# Fitting a helical minibinder to a DUF3795 protein

A phenylalanine lies among the aromatic side chains of this binding site, with charged loops nearby. It belongs to the target, a DUF3795 domain-containing protein from Candidatus Thorarchaeota. All structures and all rises or falls in binding described here are computed, and none has been checked by experiment.

Target sequence: MTESTIAYCGLDCATCPAHLAWKNDDDKLRKKQAAEWGSPDYPITAEEINCVGCKVDAEPKFKFCAACGVKSCASERGVETCAHCDDYGCDTLEGWLQQAGDELRQKLEKMRAAL

Starting binder, 94 residues: SKKEKALKRKEKLRKRARRILRAMKKGDYSMKEAEDLLIEAERLFRLLKKLGMIKEAKDVMRNVREVRKIFMKRHMINLQRKIVRSPLGLNHHN

The predicted pose of the binder on its target:
């Protein structure tokens, strides 16, 4: 796996439903994921389930990417991932990791140790 | 020029951001308008970086930062949780 497929937060775009739906042009996955991710408070349509990858300078991107604090901070700082950041473990990253669980945290720790 | 057009977009976006932030503080704003602002900011950030205008790119992100934080807090916490759990919490076996 290349670093180009690993998002700033450590998630792998290769397993992201929005990326897979775009890559495979998979309308069934789009419908399923729109139903799972959307809510009355923030509706999501199947047509919105697309993402080329948050680190790729191209369209389309899933609309969450524009609001993501991890992406915003890391991209602004010019770091490759949060594992590469001098402020590793900051509140922004911790908020994200609290939702993602130990597997993603362990992945980032391994990436950082290997630097 | 492309740089002049980008700078005009940056200033227009900054004015939009201030207007939307004021509306958000009053609780009288369009979720769609706030979302569109953030999407345009991300696109303009990438364009400015491509043009070598790094300071201006950082300004774009700074100018929308408070709107982004409020938008995330008010509208996207549940979605954030769903996204991080959608790959089944599994790694990159592909």
């Amino acid at each position: 796996m290349t670093e180009s497929t690993i998002a700033y937060c450590g998630l792998d775009c290769a397993t992201c439903p929005a990326h897979l739906a775009w890559k495979n042009d998979d309308d069934k996955l789009r419908k399923k994921q729109a139903a799972e991710w959307g809510s009355p408070d923030y509706p999501i349509t199947a047509e919105e389930i697309n993402c080329v990858g948050c680190k790729v300078d191209a369209e389309p991107k899933f609309k969450f990417c524009a609001a993501c604090g991890v992406k915003s901070c890391a991209s602004e700082r010019g770091v490759e991932t949060c594992a590469h950041c001098d402020d590793y473990g900051c509140d922004t990253l911790e908020g994200w990791l609290q939702q993602a669980g130990d597997e993603l945290r362990q992945k980032l720790e391994k990436m950082r140790a290997a630097l | 020029s492309k740089k002049e057009k980008a700078l005009k977009r940056k200033e227009k976006l900054r004015k939009r951001a201030r207007r939307i932030l004021r509306a958000m503080k009053k609780g009288d704003y369009s979720m769609k308008e706030a979302e569109d602002l953030l999407i345009e900011a991300e696109r303009l950030f990438r364009l400015l970086k491509k043009l070598g205008m790094i300071k201006e790119a950082k300004d774009v992100m700074r100018n929308v930062r408070e709107v982004r934080k409020i938008f995330m807090k008010r509208h996207m916490i549940n979605l954030q949780r769903k996204i991080v759990r959608s790959p089944l919490g599994l790694n990159h076996h592909n």

The binder's helix 3 covers that phenylalanine, target Phe64, while helix 2 meets the charged loops. Each mutant is made from the template, the best design so far, and compared with it for predicted binding.

## 1. Leu38Val/Lys50Arg/Pro87Asn

In binder helix 2, Leu38 rests on target Ala66 and Ala67, and Lys50 pairs with target Asp57. Pro87, late in helix 3, grazes target Thr15. The mutant scores above the start and becomes the template.

The pose shifts. Asn87 meets target Leu11 and Cys16, and its backbone hydrogen-bonds to Thr15. Arg50 keeps the salt bridge, while Val38 loses Ala67. The new foothold at 87 may explain the gain, although it is not isolated.

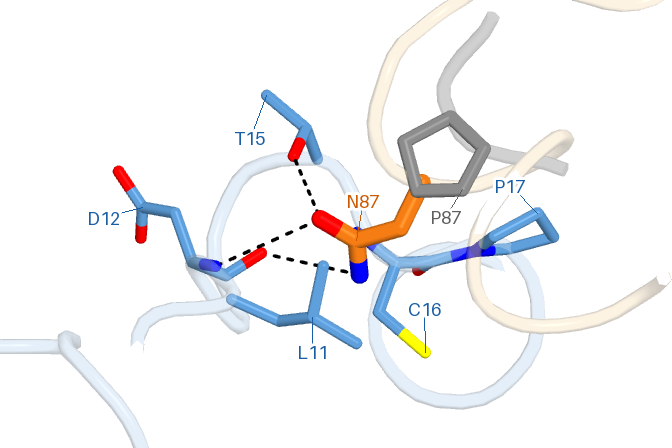
Pro87Asn beside target Leu11, Thr15 and Cys16, with the old side chain gray, the new one orange and target residues blue. Throughout, dashed lines are the polar contacts of just the one model drawn; the discussion ignores those that don't recur across predictions.

## 2. Arg50Lys/Asn87Pro

These reversions remove the arginine at target Asp57 and the asparagine at target Leu11, Thr15 and Cys16. The result scores far below the template. Lys50 still forms the salt bridge but Pro87 finds no lasting contact, suggesting that position 87 matters more.

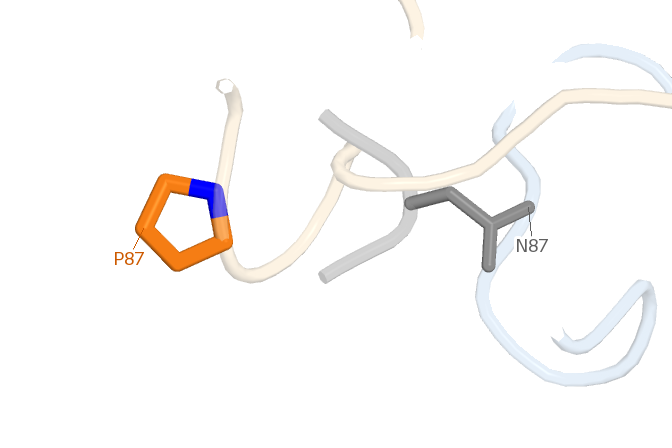
Asn87Pro, with the old binder overlaid on the new pose and no target residue near enough to draw.

## 3. Ile77Lys/Leu79Tyr/Gln80Arg

In helix 3, Leu79 nestles among target Trp37, Tyr42, Ile44, Phe62 and Phe64. Ile77 touches target Gln99, and Gln80 lies against target Phe64 and Trp96, hydrogen-bonding to the latter's backbone. This mutant scores far below the template. Tyr79 retains only Tyr42, Arg80 loses the hydrogen bond, and Lys77 hardly reaches Gln99. Tyrosine may be too large and polar for the pocket.

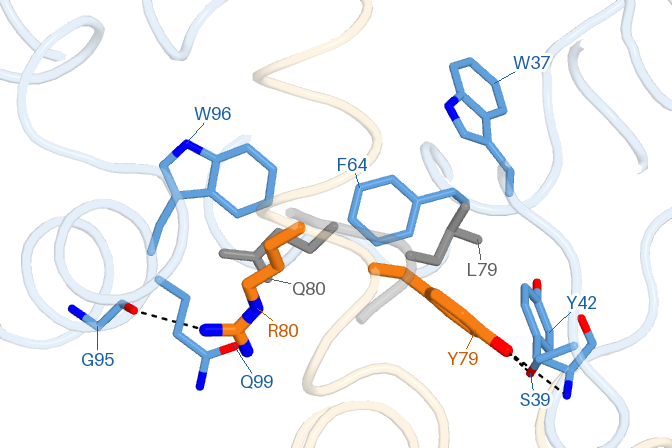
Leu79Tyr/Gln80Arg with target Trp37, Tyr42, Phe64 and Trp96.

## 4. Met31Ile/Asn87Thr

Met31 of helix 2 leans on target Tyr42, while Asn87 holds target Leu11, Thr15 and Cys16. Scoring above the template, the pair is carried forward. Both new residues keep the same partners, so the contacts do not explain the gain.

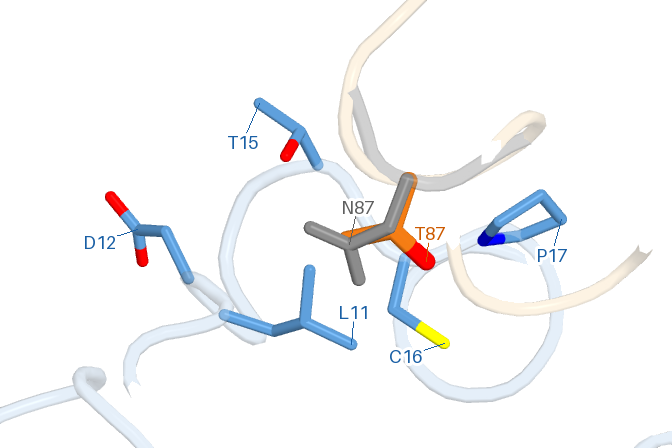
Asn87Thr beside target Leu11, Thr15 and Cys16.

## 5. Ile39Leu/Lys49Leu

On helix 2, Ile39 contacts target Ala66 and Lys49 skims target Ser75. The double mutant scores far below the template. Leu39 adds target Lys63, Leu49 has no stable partner, and binder Glu42 stops packing against target Lys61 and Lys71. These changes do not readily explain so large a drop.

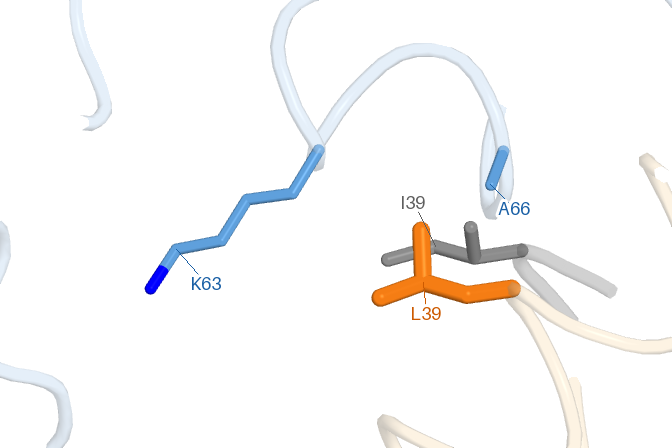
Ile39Leu with target Lys63 and Ala66.

## 6. Arg46Lys/Gln80Arg

Arg46 of helix 2 forms salt bridges with target Asp57 and Glu59, and Gln80 bonds to the backbone of target Trp96. Together the mutations score far below the template. Lys46 loses both bridges, and Arg80 hydrogen-bonds to target Gln99 instead. Lysine may lack the reach and broad charged head needed to span both acids.

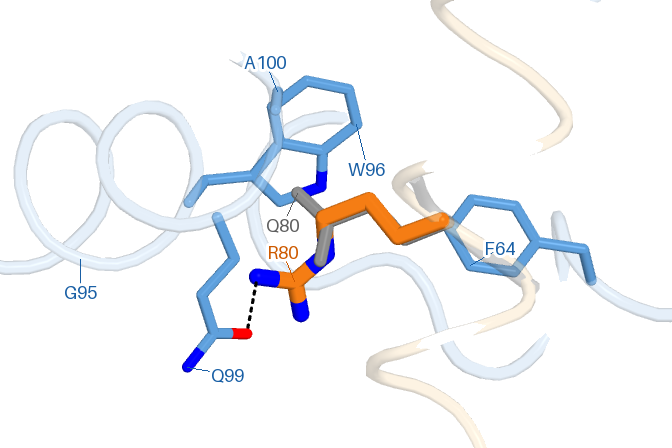
Gln80Arg with target Phe64, Trp96 and Gln99.

## 7. Glu35Arg/Phe45Tyr/Leu79Phe

In helix 2, Glu35 bonds to target Tyr42 and Lys63, and Phe45 covers target Ser75 and Glu76. Leu79 occupies the aromatic pocket. The combination scores far below the template. In a shifted pose, Phe79 keeps its pocket partners, but Arg35 and Tyr45 lose their old ones. Reversing the charge beside Lys63 plausibly helps dislodge helix 2.

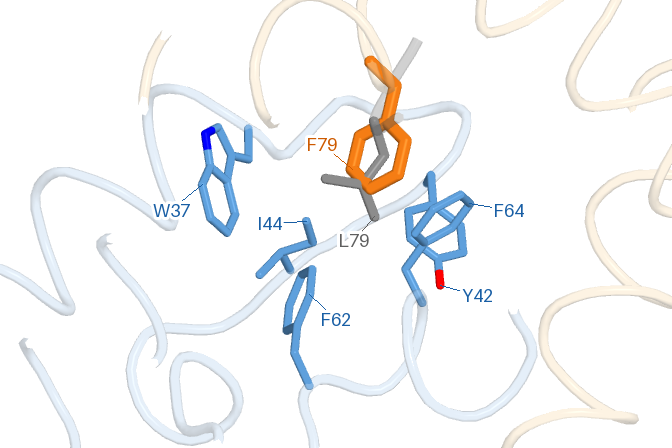
Leu79Phe among target Trp37, Tyr42, Ile44, Phe62 and Phe64.

## 8. Glu42Ala/Leu88Asp

Glu42 of helix 2 pairs with target Lys71, while Leu88, ending helix 3, lies against target Leu11, Glu103 and Leu104. This mutant scores below the template. Ala42 forfeits the salt bridge. Asp88 gains one with target Lys107, but sheds the leucine's packing and approaches target Asp12, probably a poor exchange.

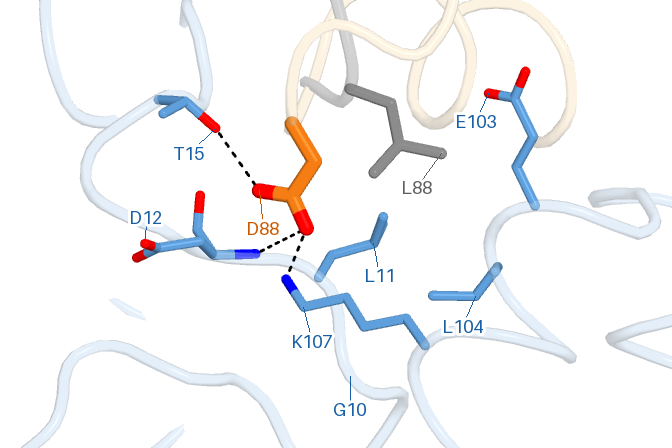
Leu88Asp with target Leu11, Asp12, Leu104 and Lys107.

## 9. Lys58Arg/Gln80Pro/Ile83Arg

Along helix 3, Lys58 brushes target Glu76, Gln80 bonds to target Trp96, and Ile83 fits against target Trp37, Phe62 and Phe64. The triple mutant scores far below the template, despite a new salt bridge from Arg58 to Glu76. Pro80 loses the hydrogen bond and may distort the helix, while Arg83 probably pays for placing charge among the rings.

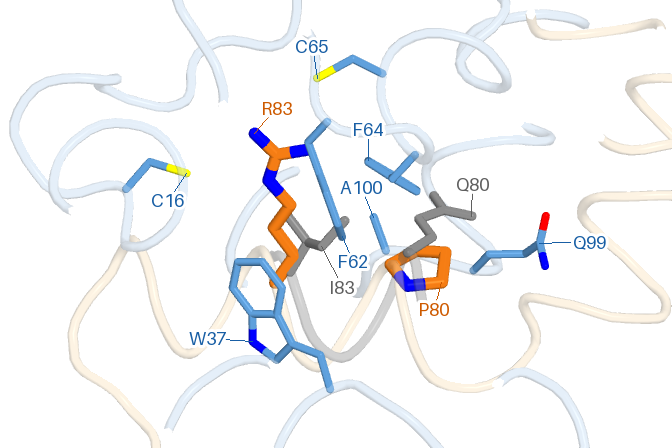
Gln80Pro/Ile83Arg with target Trp37, Phe62, Phe64 and Gln99.

## 10. Phe45Arg/Ile83Val

Phe45 lies over target Ser75 and Glu76, and Ile83 meets the aromatic cluster. Their replacements score far below the template. Arg45 trades packing for polar bonds to the same partners, and the shorter Val83 no longer reaches target Phe62. Lost nonpolar contact at either position could be responsible.

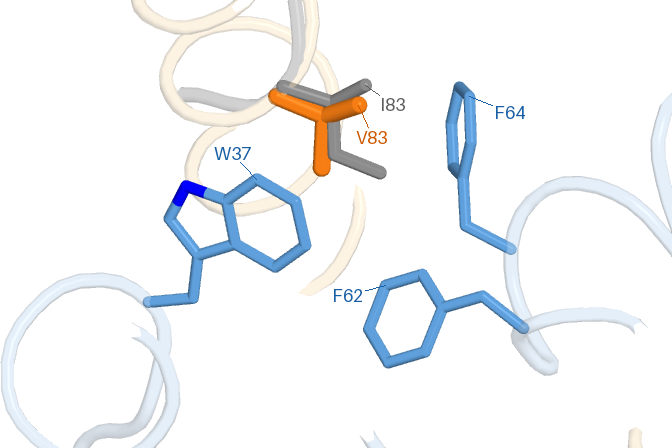
Ile83Val with target Trp37, Phe62 and Phe64.

## 11. Val38Leu/Met72Phe

Val38 touches target Ala66, and Met72 of helix 3 touches target Phe64 and Ala67. The mutant scores above the template and replaces it. Leu38 recovers Ala67, while Phe72 keeps the methionine's partners and adds target Trp96. Fuller hydrophobic packing is the likely cause, though neither mutation is tested alone.

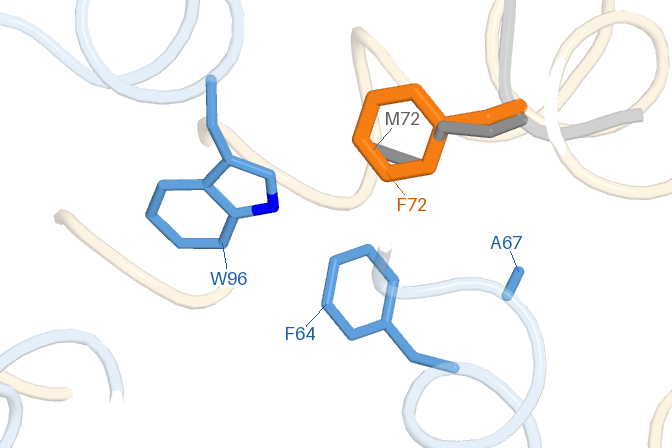
Met72Phe with target Phe64, Ala67 and Trp96.

## 12. Glu42Leu/Arg43Thr

Helix 2 neighbors Glu42 and Arg43 pair with target Lys71 and Glu59, respectively. The uncharged version scores below the template. Leu42 settles against target Cys65, Ala66 and Lys71, but this apparently cannot repay the loss of both salt bridges.

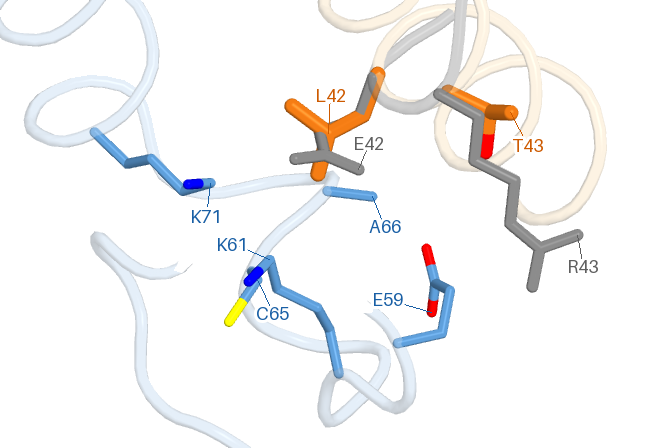
Glu42Leu/Arg43Thr with target Glu59, Cys65, Ala66 and Lys71.

## 13. Glu42Lys/Thr87Asn

Glu42 lies against target Lys61 and Lys71, and Thr87 against target Leu11 and Cys16. This pair scores far below the template. Asn87 adds hydrogen bonds to target Asp12 and Thr15, while Lys42 loses the bridge to Lys71. Since an earlier template carries Asn87, the charge reversal seems the larger cost.

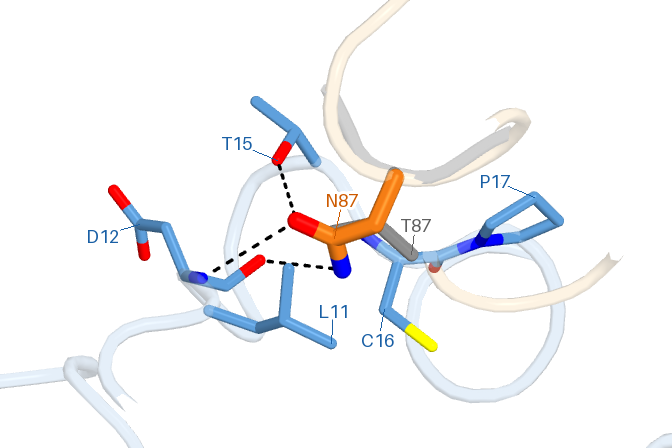
Thr87Asn beside target Leu11, Asp12, Thr15 and Cys16.

## 14. Lys58Asp/Ser86Asp

Lys58 only brushes target Glu76. Ser86 of helix 3 touches target Pro17 and hydrogen-bonds to target Trp37. The mutant scores about level with the template, which stays. Asp86 keeps that bond and adds one to target Gln33, perhaps offsetting the repulsion that the new acids face from target Glu36 and Glu76.

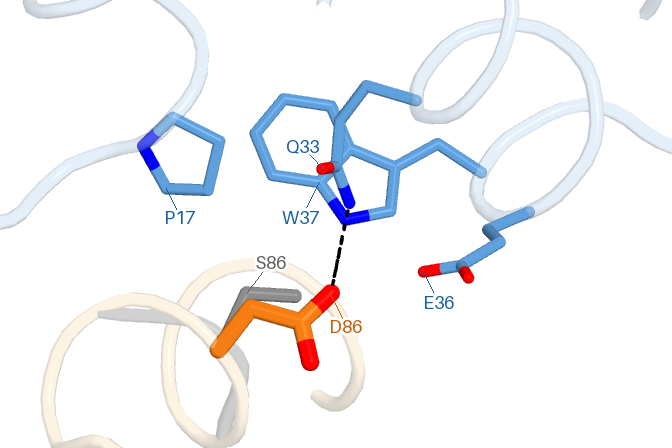
Ser86Asp with target Pro17, Gln33, Glu36 and Trp37.

## 15. Phe45Arg/Gln80Phe

Phe45 covers target Ser75 and Glu76, while Gln80 sits among target Phe64, Trp96, Gln99 and Ala100. The result scores far below the template. Its pose is too uncertain for contacts to be read, although phenylalanine's side chain could not supply the hydrogen bond to Trp96.

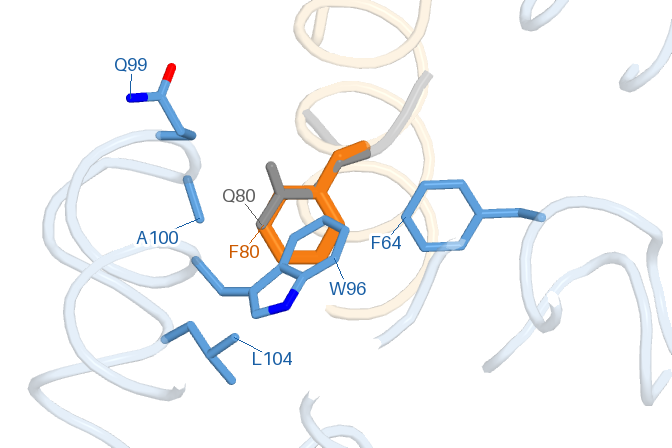
Gln80Phe with target Phe64, Trp96, Gln99 and Ala100.

## 16. Ser86Glu/Thr87Gln

Ser86 hydrogen-bonds to target Trp37, and the backbone of Thr87 to target Thr15. With both side chains lengthened, the design scores below the template. Both bonds disappear and Glu86 lies near target Glu36, suggesting that this corner suits shorter residues.

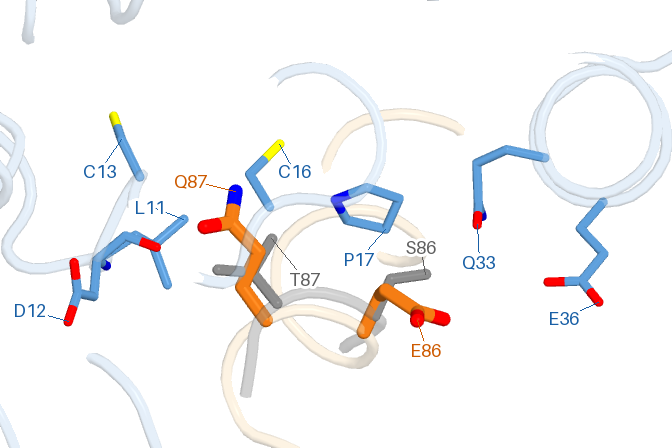
Ser86Glu/Thr87Gln with target Leu11, Cys16, Pro17 and Glu36.

## 17. Met61Asn/Lys82Thr

In helix 3, Met61 rests on target Glu76, and Lys82 bonds to the backbone of target Glu36 and Trp37. The mutant scores roughly even with the template and is not adopted. Thr82 nearly loses touch, but new hydrogen bonds from Asn61 to Glu76 and from binder Arg68 to target Ala66 may compensate.

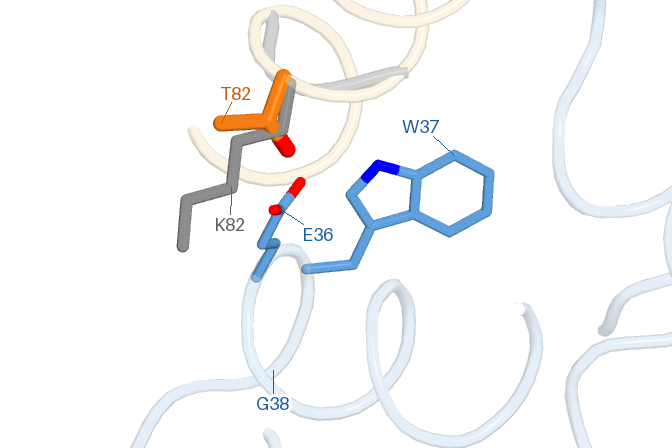
Lys82Thr with target Glu36, Trp37 and Gly38.

## What the target wants

The best design is mutant 11, which scores far above the start and has a confidently predicted interface. It carries Met31Ile/Lys50Arg/Met72Phe/Pro87Thr, with Leu38 restored.

Final binder: SKKEKALKRKEKLRKRARRILRAMKKGDYSIKEAEDLLIEAERLFRLLKRLGMIKEAKDVMRNVREVRKIFFKRHMINLQRKIVRSTLGLNHHN

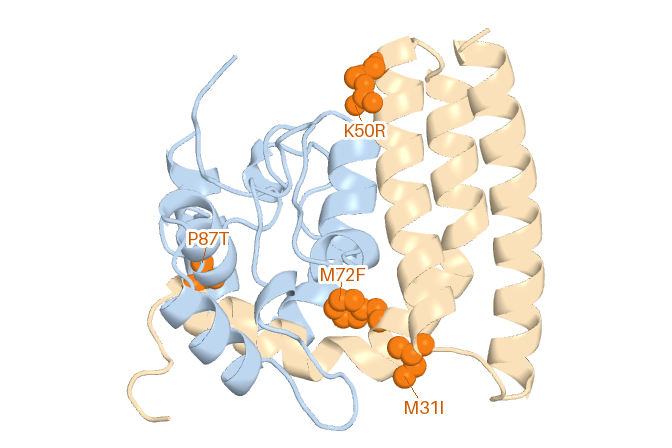
The final complex, with the target pale blue, the binder pale orange and side chains that differ from the start as orange spheres.

Because mutations come in groups, preferences at single positions are inferences. The predictions favor a hydrophobic face on helix 3: binder Leu79 and Ile83 against target Trp37, Phe62 and Phe64, and binder Phe72 reaching target Trp96, whose backbone accepts a hydrogen bond from binder Gln80. At the helix end they favor short polar residues at 86 and 87, followed by Leu88.

On helix 2 they favor packing by Ile31, Leu38, Ile39 and Phe45, together with complementary charges. Binder Glu35 and Glu42 face target Lys63 and Lys71, and binder arginines at 43, 46 and 50 face target Asp57 and Glu59.

Binder positions 58, 61 and 82 appear tolerant. The predictions disfavor removing or reversing the paired charges, replacing Gln80, putting proline at 87, lengthening 86 and 87 together, and changing the size or polarity of the side chains at 79 and 83.